Interviewer: How does a nanobody grip a site where greasy strand residues lie beside acidic loops that prefer water? The target is a ChrR-like cupin domain-containing protein from Hyphomicrobiales.

The target sequence: MSTDMMSDILVKTTDLPWVPLAEGIDYRVLRTSAETGTWTVLLRAQAGSSFAKHRHLGPGEYFMVKGRMEYRAGSAVAGDYGYEPLDAVHEETNFTEYSELYFTNHGPVVFLDDDDNVTSILDHSVLTQLAAAHSSEAKTA

The starting nanobody: DVQLQASGGGSVQAGGSLRLSCVASQNISFFNAVGWYRQVPGSQRERVALIFEGRANYAGSVEGRFTISRDNAKNSIYLQMNNLKPEDSAVYYCRAYTFSSYWGQGTQVTVSS

Here is the predicted structure of the unmutated complex.
């Protein structure tokens, strides 16, 4: 039993629910760490969906499985890797095609309005809370 | 699909009041922040008011005259506008935030001298 000996994990991602994160965007939690604030997800995004303006309070990394994501670094498509440095601010990030990506962040992502007021904070604990709430709803359905 | 339906705009004399409403198609308790913006032709939309974590903040030009509120039970966001001035004339938009953002359709407010 791997958890008895372990820092290793194995996640059967097809067994995980797709949990709504935003309109047209769902995620599957692969790993979170309260100790480091790291969170790793699979994202899926419908064509036309977007993330609002945000700031990274820890670096992020992604790998595009399919689709197209447009942001300040350019147009990321299947097979592309991206690194998002600490304190990077991204304007609206747009998915112009149905997209799936692996995404890991080593800290919170803070969402901002056009005047840089905080409108949302996305961190390891929010992702865990949303996934738990979603599982409770799925059981009652 | 999150849909936001704004209403309550209209014409009013300077010094008058209007209350804008914005009704969401889904449970707004999932929105991390809600706000109202306005736009005059040829300008960028500007924030009028925002609620984040139960705290409201306002553009300086409307502070003391406008009040933003939300009623999660009714899936509604409100802007009470008192002591209106001609410079408050604009199209007003509600906006809701998760990790994306959603705009309502605009509602026109016209304040006559």

Designer: It has to cover the nonpolar surface without stranding polar groups. All the structures and outcomes here are computed predictions, not measurements. Numbering runs sequentially along each chain, with no antibody scheme, and each step edits the baseline, the best design so far.

Interviewer: What happens with tyrosine in place of Phe52, in the binder's CDR2?

Designer: Phe52 lies against the target's Val118, Thr119, Ser120 and Ile121. The edit performs about level with the baseline in silico and is not kept. Tyrosine holds those contacts except Ile121, and its hydroxyl seems to add nothing.

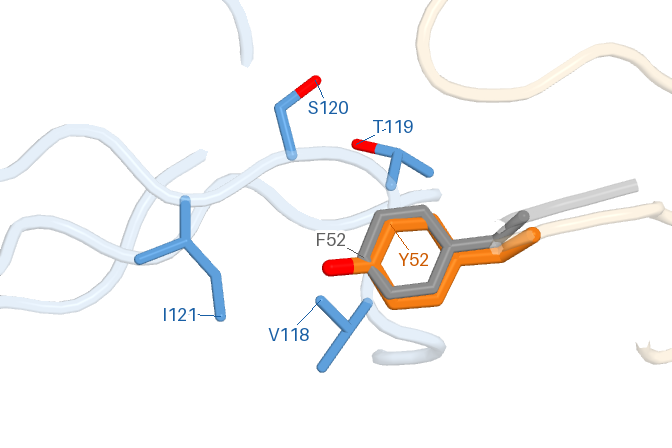
Tyrosine (orange) in place of Phe52 (gray), with target residues Val118, Thr119, Ser120 and Ile121 in blue. In every panel, a dashed line is a polar contact in that particular model; the text follows the consensus of the predictions, so the two can differ.

Interviewer: And glutamine in place of Ser100, in CDR3?

Designer: Serine only grazes the target's Ala22, Ser50 and Ala52. This edit outperforms in silico and becomes the baseline. Gln100 rests against target Ala22 and Glu23 and hydrogen-bonds to the backbones of Glu23 and Ser50, while the binder's Tyr102 loses its hold on Glu23. The longer side chain probably reaches partners that serine cannot.

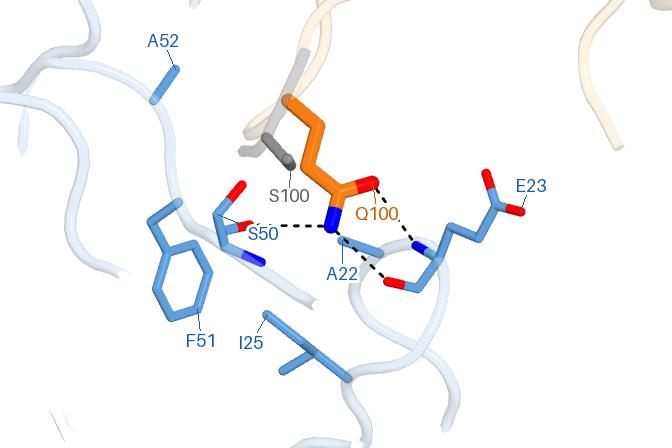
Glutamine in place of Ser100, with target Ala22, Glu23, Ser50 and Ala52.

Interviewer: What about leucine in place of Phe52?

Designer: The ring now covers target Val118, Thr119 and Ile121. Leucine underperforms badly in silico, with no reliable placement of the nanobody. A branched chain may fit this stretch less well than a flat ring.

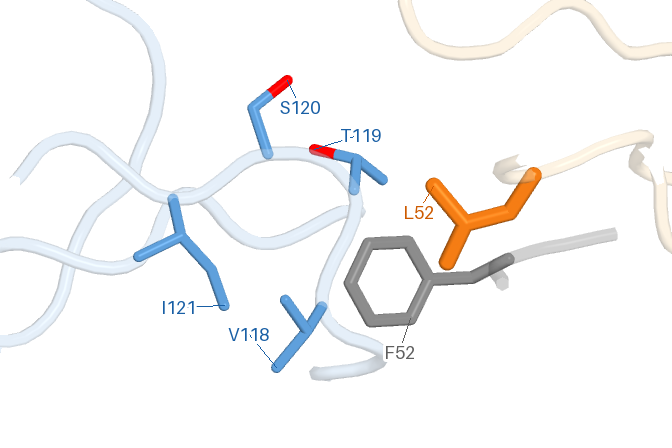
Leucine in place of Phe52, with target Val118 through Ile121.

Interviewer: Valine in place of Thr98, in CDR3?

Designer: Thr98 makes a backbone hydrogen bond to target Ser120. The variant underperforms by a wide margin, and its predicted binding mode is uncertain. Valine is nearly threonine's shape, so the hydroxyl may matter, though the backbone contact doesn't explain why.

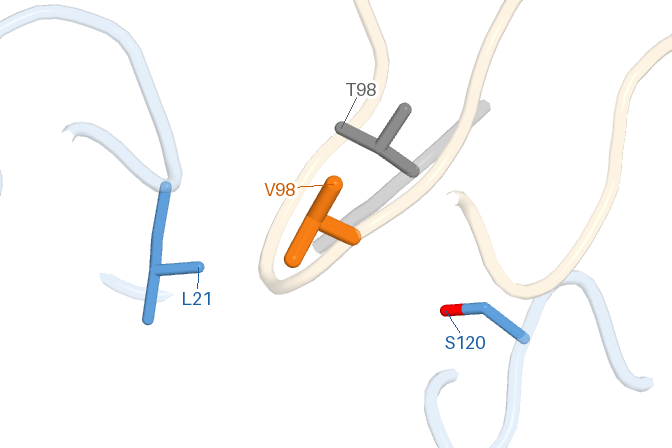
Valine in place of Thr98, with target Leu21 and Ser120.

Interviewer: How does leucine fare in place of Gln100?

Designer: Glutamine touches target Ala22 and bonds to the backbones of Glu23 and Ser50. Leucine heavily underperforms, and no convincing complex is predicted. Its side chain cannot form hydrogen bonds, which is the likely cost.

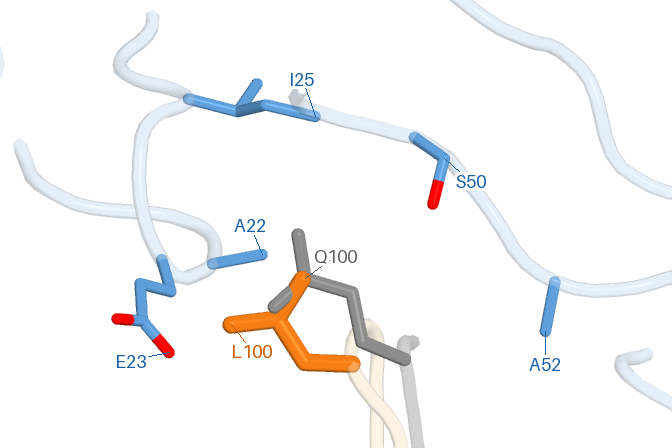
Leucine in place of Gln100, laid onto the earlier pose, with target Ala22, Glu23 and Ser50.

Interviewer: Suppose methionine goes in place of Phe52.

Designer: That removes the ring from target Val118, Thr119 and Ile121. In silico it greatly underperforms, leaving the docking unresolved. With tyrosine tolerated and leucine not, the position appears to need an aromatic shape beyond mere greasiness.

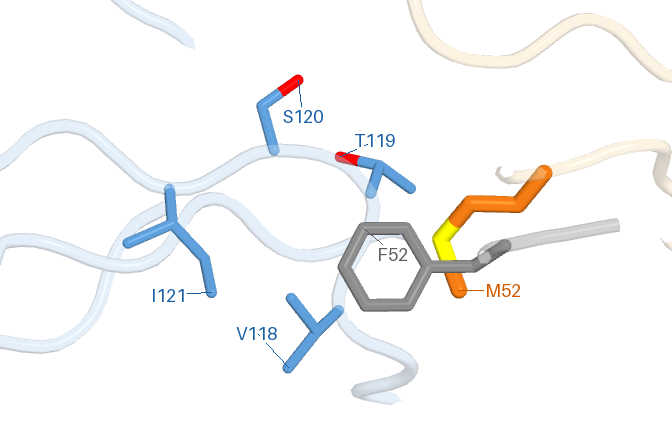
Methionine in place of Phe52, with target Val118 through Ile121.

Interviewer: What does aspartate do in place of Tyr97, in CDR3?

Designer: Tyr97 leans on target Asp113 and Thr119. Aspartate underperforms severely, and the model cannot place the binder with confidence. Losing the ring and bringing a negative charge near Asp113 could both hurt.

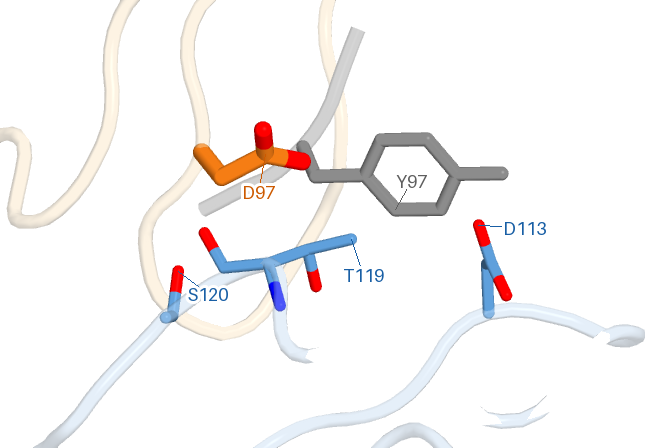
Aspartate in place of Tyr97, with target Asp113, Thr119 and Ser120.

Interviewer: And glutamine in place of Tyr97?

Designer: The same packing against target Asp113 and Thr119 is at stake. This step also underperforms by far in silico, without a dependable pose. Glutamine is neutral, so the missing ring is the likelier common cause.

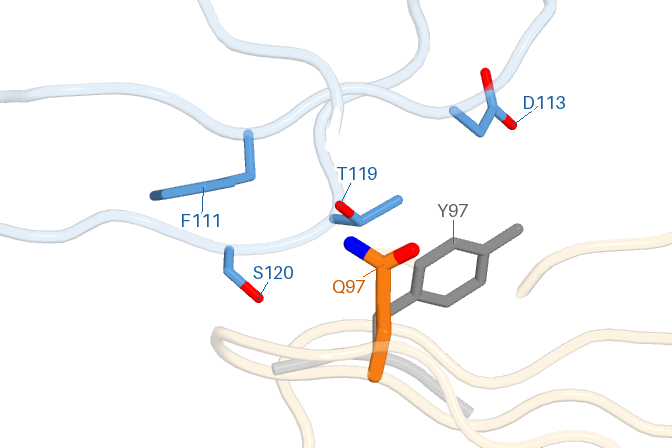
Glutamine in place of Tyr97, laid onto the earlier pose, with target Phe111, Asp113 and Thr119.

Interviewer: Isoleucine in place of Phe99, also in CDR3?

Designer: Phe99 nestles among target Leu21, Phe51, Phe111, Ser120 and Leu122, and bonds backbone to backbone with Ala52. Isoleucine underperforms in silico. It keeps most of that, trading Ser120 for Ala22, but binder Thr98 loses its bond to Ser120 and binder Gln100 its packing against Glu23. A smaller, branched residue may shift the loop.

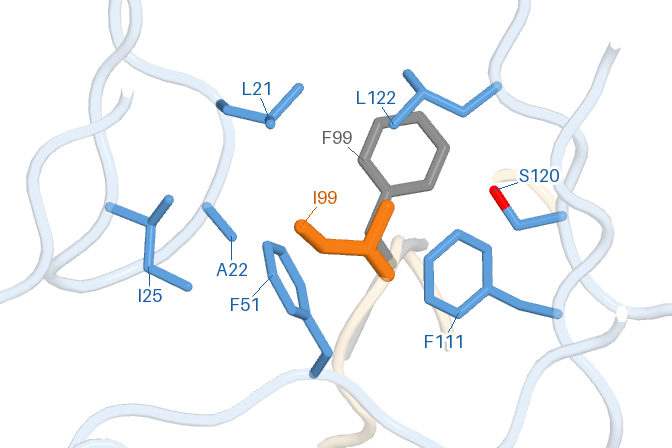
Isoleucine in place of Phe99, with target Leu21, Phe51, Phe111 and Leu122.

Interviewer: What about serine in place of Ala33, in CDR1?

Designer: Alanine sits against target Thr119. The edit underperforms, and the modelled complex is uncertain. Perhaps this small contact has no room or partner for a hydroxyl.

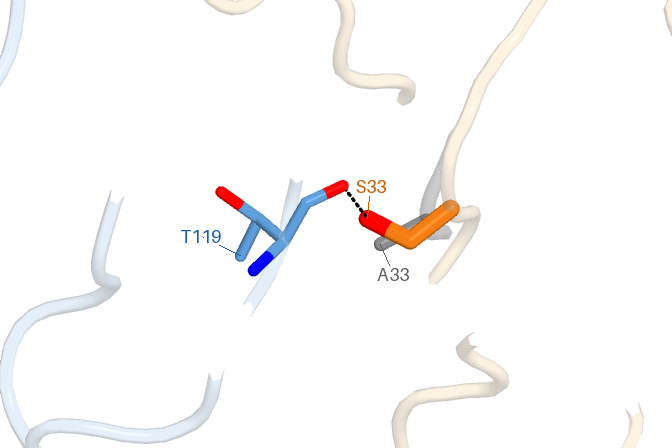
Serine in place of Ala33, with target Thr119.

Interviewer: Lysine in place of Asn57, in CDR2?

Designer: Asn57 has no lasting contact with the target. The result is roughly a tie in silico, so asparagine stays. Lysine hydrogen-bonds to target Asn117, and the binder's Arg47 gains a salt bridge to target Asp113. Such polar contacts may only just repay the cost of displacing water.

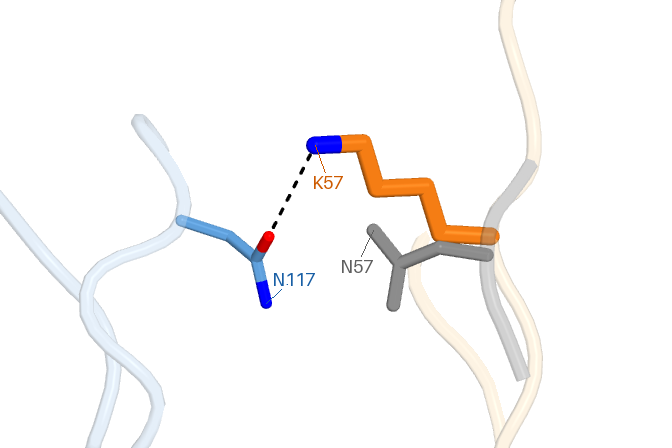
Lysine in place of Asn57, with target Asn117.

Interviewer: And histidine in place of Asn57?

Designer: Again, the asparagine has no steady partner on the target. Histidine underperforms sharply in silico, with no trustworthy docking. The contacts don't explain this.

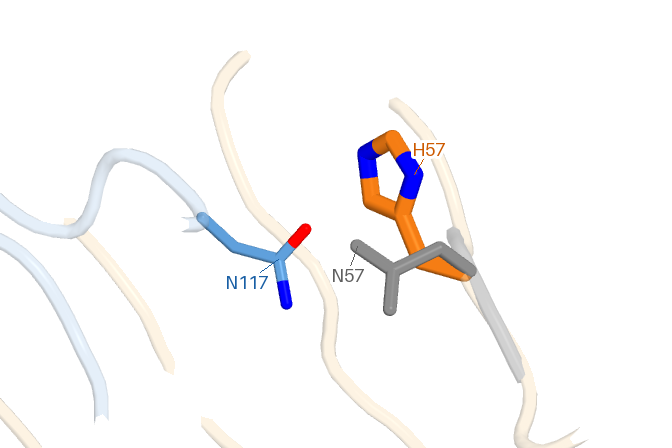
Histidine in place of Asn57, laid onto the earlier pose, with target Asn117.

Interviewer: How about isoleucine in place of Thr98?

Designer: Threonine supplies that backbone bond to target Ser120. The variant greatly underperforms, and the prediction settles on no clear arrangement. Like valine, isoleucine keeps the branching but drops the hydroxyl, which might help shape the loop.

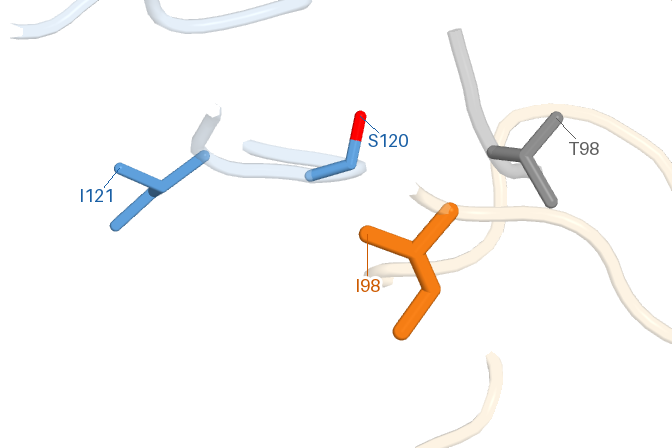
Isoleucine in place of Thr98, with target Ser120 and Ile121.

Interviewer: Histidine in place of Asn32, in CDR1?

Designer: Asn32 touches target Ser120 and hydrogen-bonds to it. Histidine outperforms in silico and joins Gln100 in the baseline. The contacts are the same, so they don't account for the gain, though a rigid ring might present the bond more favorably.

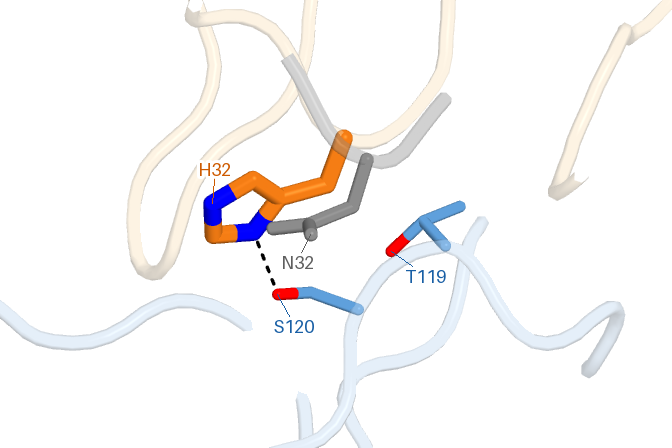
Histidine in place of Asn32, with target Thr119 and Ser120.

Interviewer: What happens with phenylalanine in place of Tyr97?

Designer: The tyrosine still rests on target Asp113 and Thr119. This edit outperforms the baseline in silico and is carried forward. Phe97 keeps both contacts. In the binder's framework, Tyr37 now touches and hydrogen-bonds to Asp113, while Arg47 loses its salt bridge to target Asp115. Dropping the hydroxyl while keeping the ring may let Asp113 pair with Tyr37.

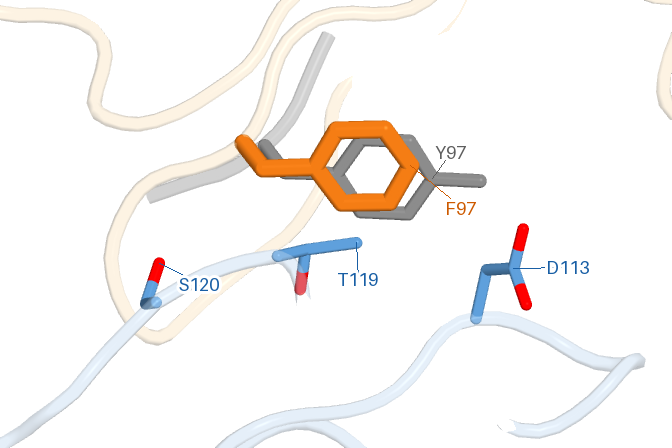
Phenylalanine in place of Tyr97, with target Asp113, Thr119 and Ser120.

Interviewer: Aspartate in place of Phe99?

Designer: That ring occupies the patch around target Leu21, Phe51, Phe111 and Leu122. Aspartate underperforms drastically, and no credible complex is modelled. Burying a charge among nonpolar side chains is probably too costly.

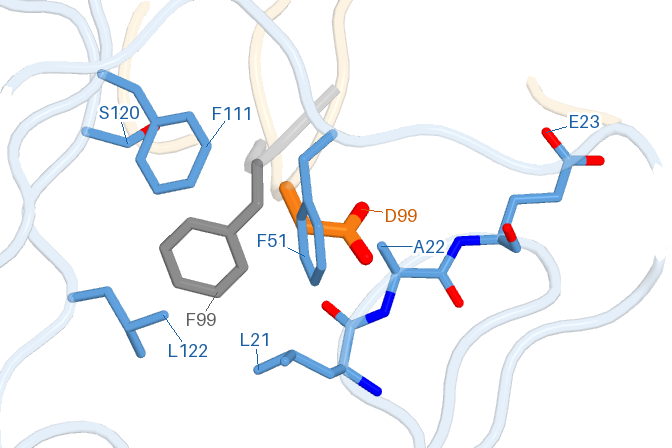
Aspartate in place of Phe99, laid onto the earlier pose, with target Leu21, Phe51, Phe111 and Leu122.

Interviewer: And tyrosine in place of Thr98?

Designer: Thr98 still has its backbone bond to target Ser120. In silico, tyrosine underperforms by a large margin. It merely brushes target Leu21, Ser120 and Leu130, and binder Phe99 loses its contact with Phe51 and its backbone bond to Ala52. Taken with valine and isoleucine, this suggests the loop needs something both small and polar here.

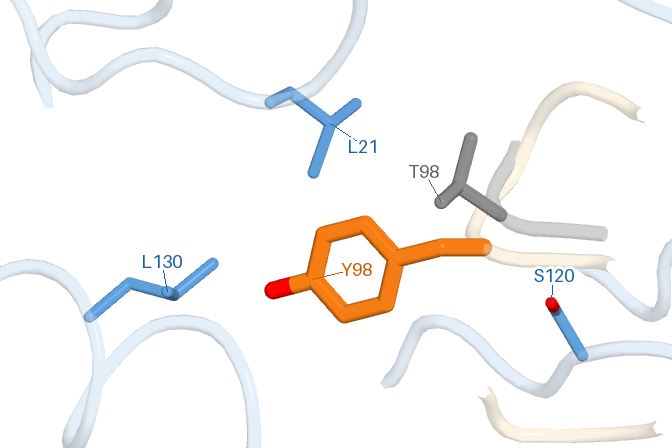
Tyrosine in place of Thr98, with target Leu21, Ser120 and Leu130.

Interviewer: Which design comes out best?

Designer: The one carrying His32, Phe97 and Gln100, which far outperforms the start in silico and has a confidently predicted interface.

Its sequence: DVQLQASGGGSVQAGGSLRLSCVASQNISFFHAVGWYRQVPGSQRERVALIFEGRANYAGSVEGRFTISRDNAKNSIYLQMNNLKPEDSAVYYCRAFTFQSYWGQGTQVTVSS

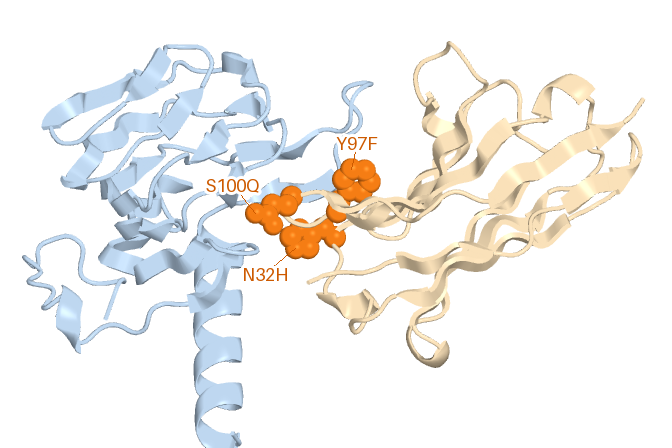
The final complex, with the target pale blue, the binder pale orange and the side chains that differ from the start as orange spheres.

Interviewer: So what does this target want from a binder?

Designer: The predictions favor an interface built around CDR3. Phe99 fills the target's nonpolar patch, and Gln100 reaches the target backbone at Glu23 and Ser50 with a long polar side chain. Position 98 does best as threonine, and position 97 as an aromatic ring, preferably without a hydroxyl.

Along the target's stretch from Val118 to Ile121, they favor an aromatic residue at binder position 52, alanine over serine at 33, and histidine over asparagine at 32. The binder's Tyr37 and Arg95 meet the acidic loop, with a hydrogen bond to Asp113 and a salt bridge to Asp114 respectively, though no edit tests either.

They disfavor replacing the rings at 52, 97 or 99 with nonaromatic side chains, putting greasy or bulky residues at 98, and using leucine at 100 or histidine at 57. On this surface, the right shape and a well-placed hydrogen bond appear to count for more than added hydrophobicity.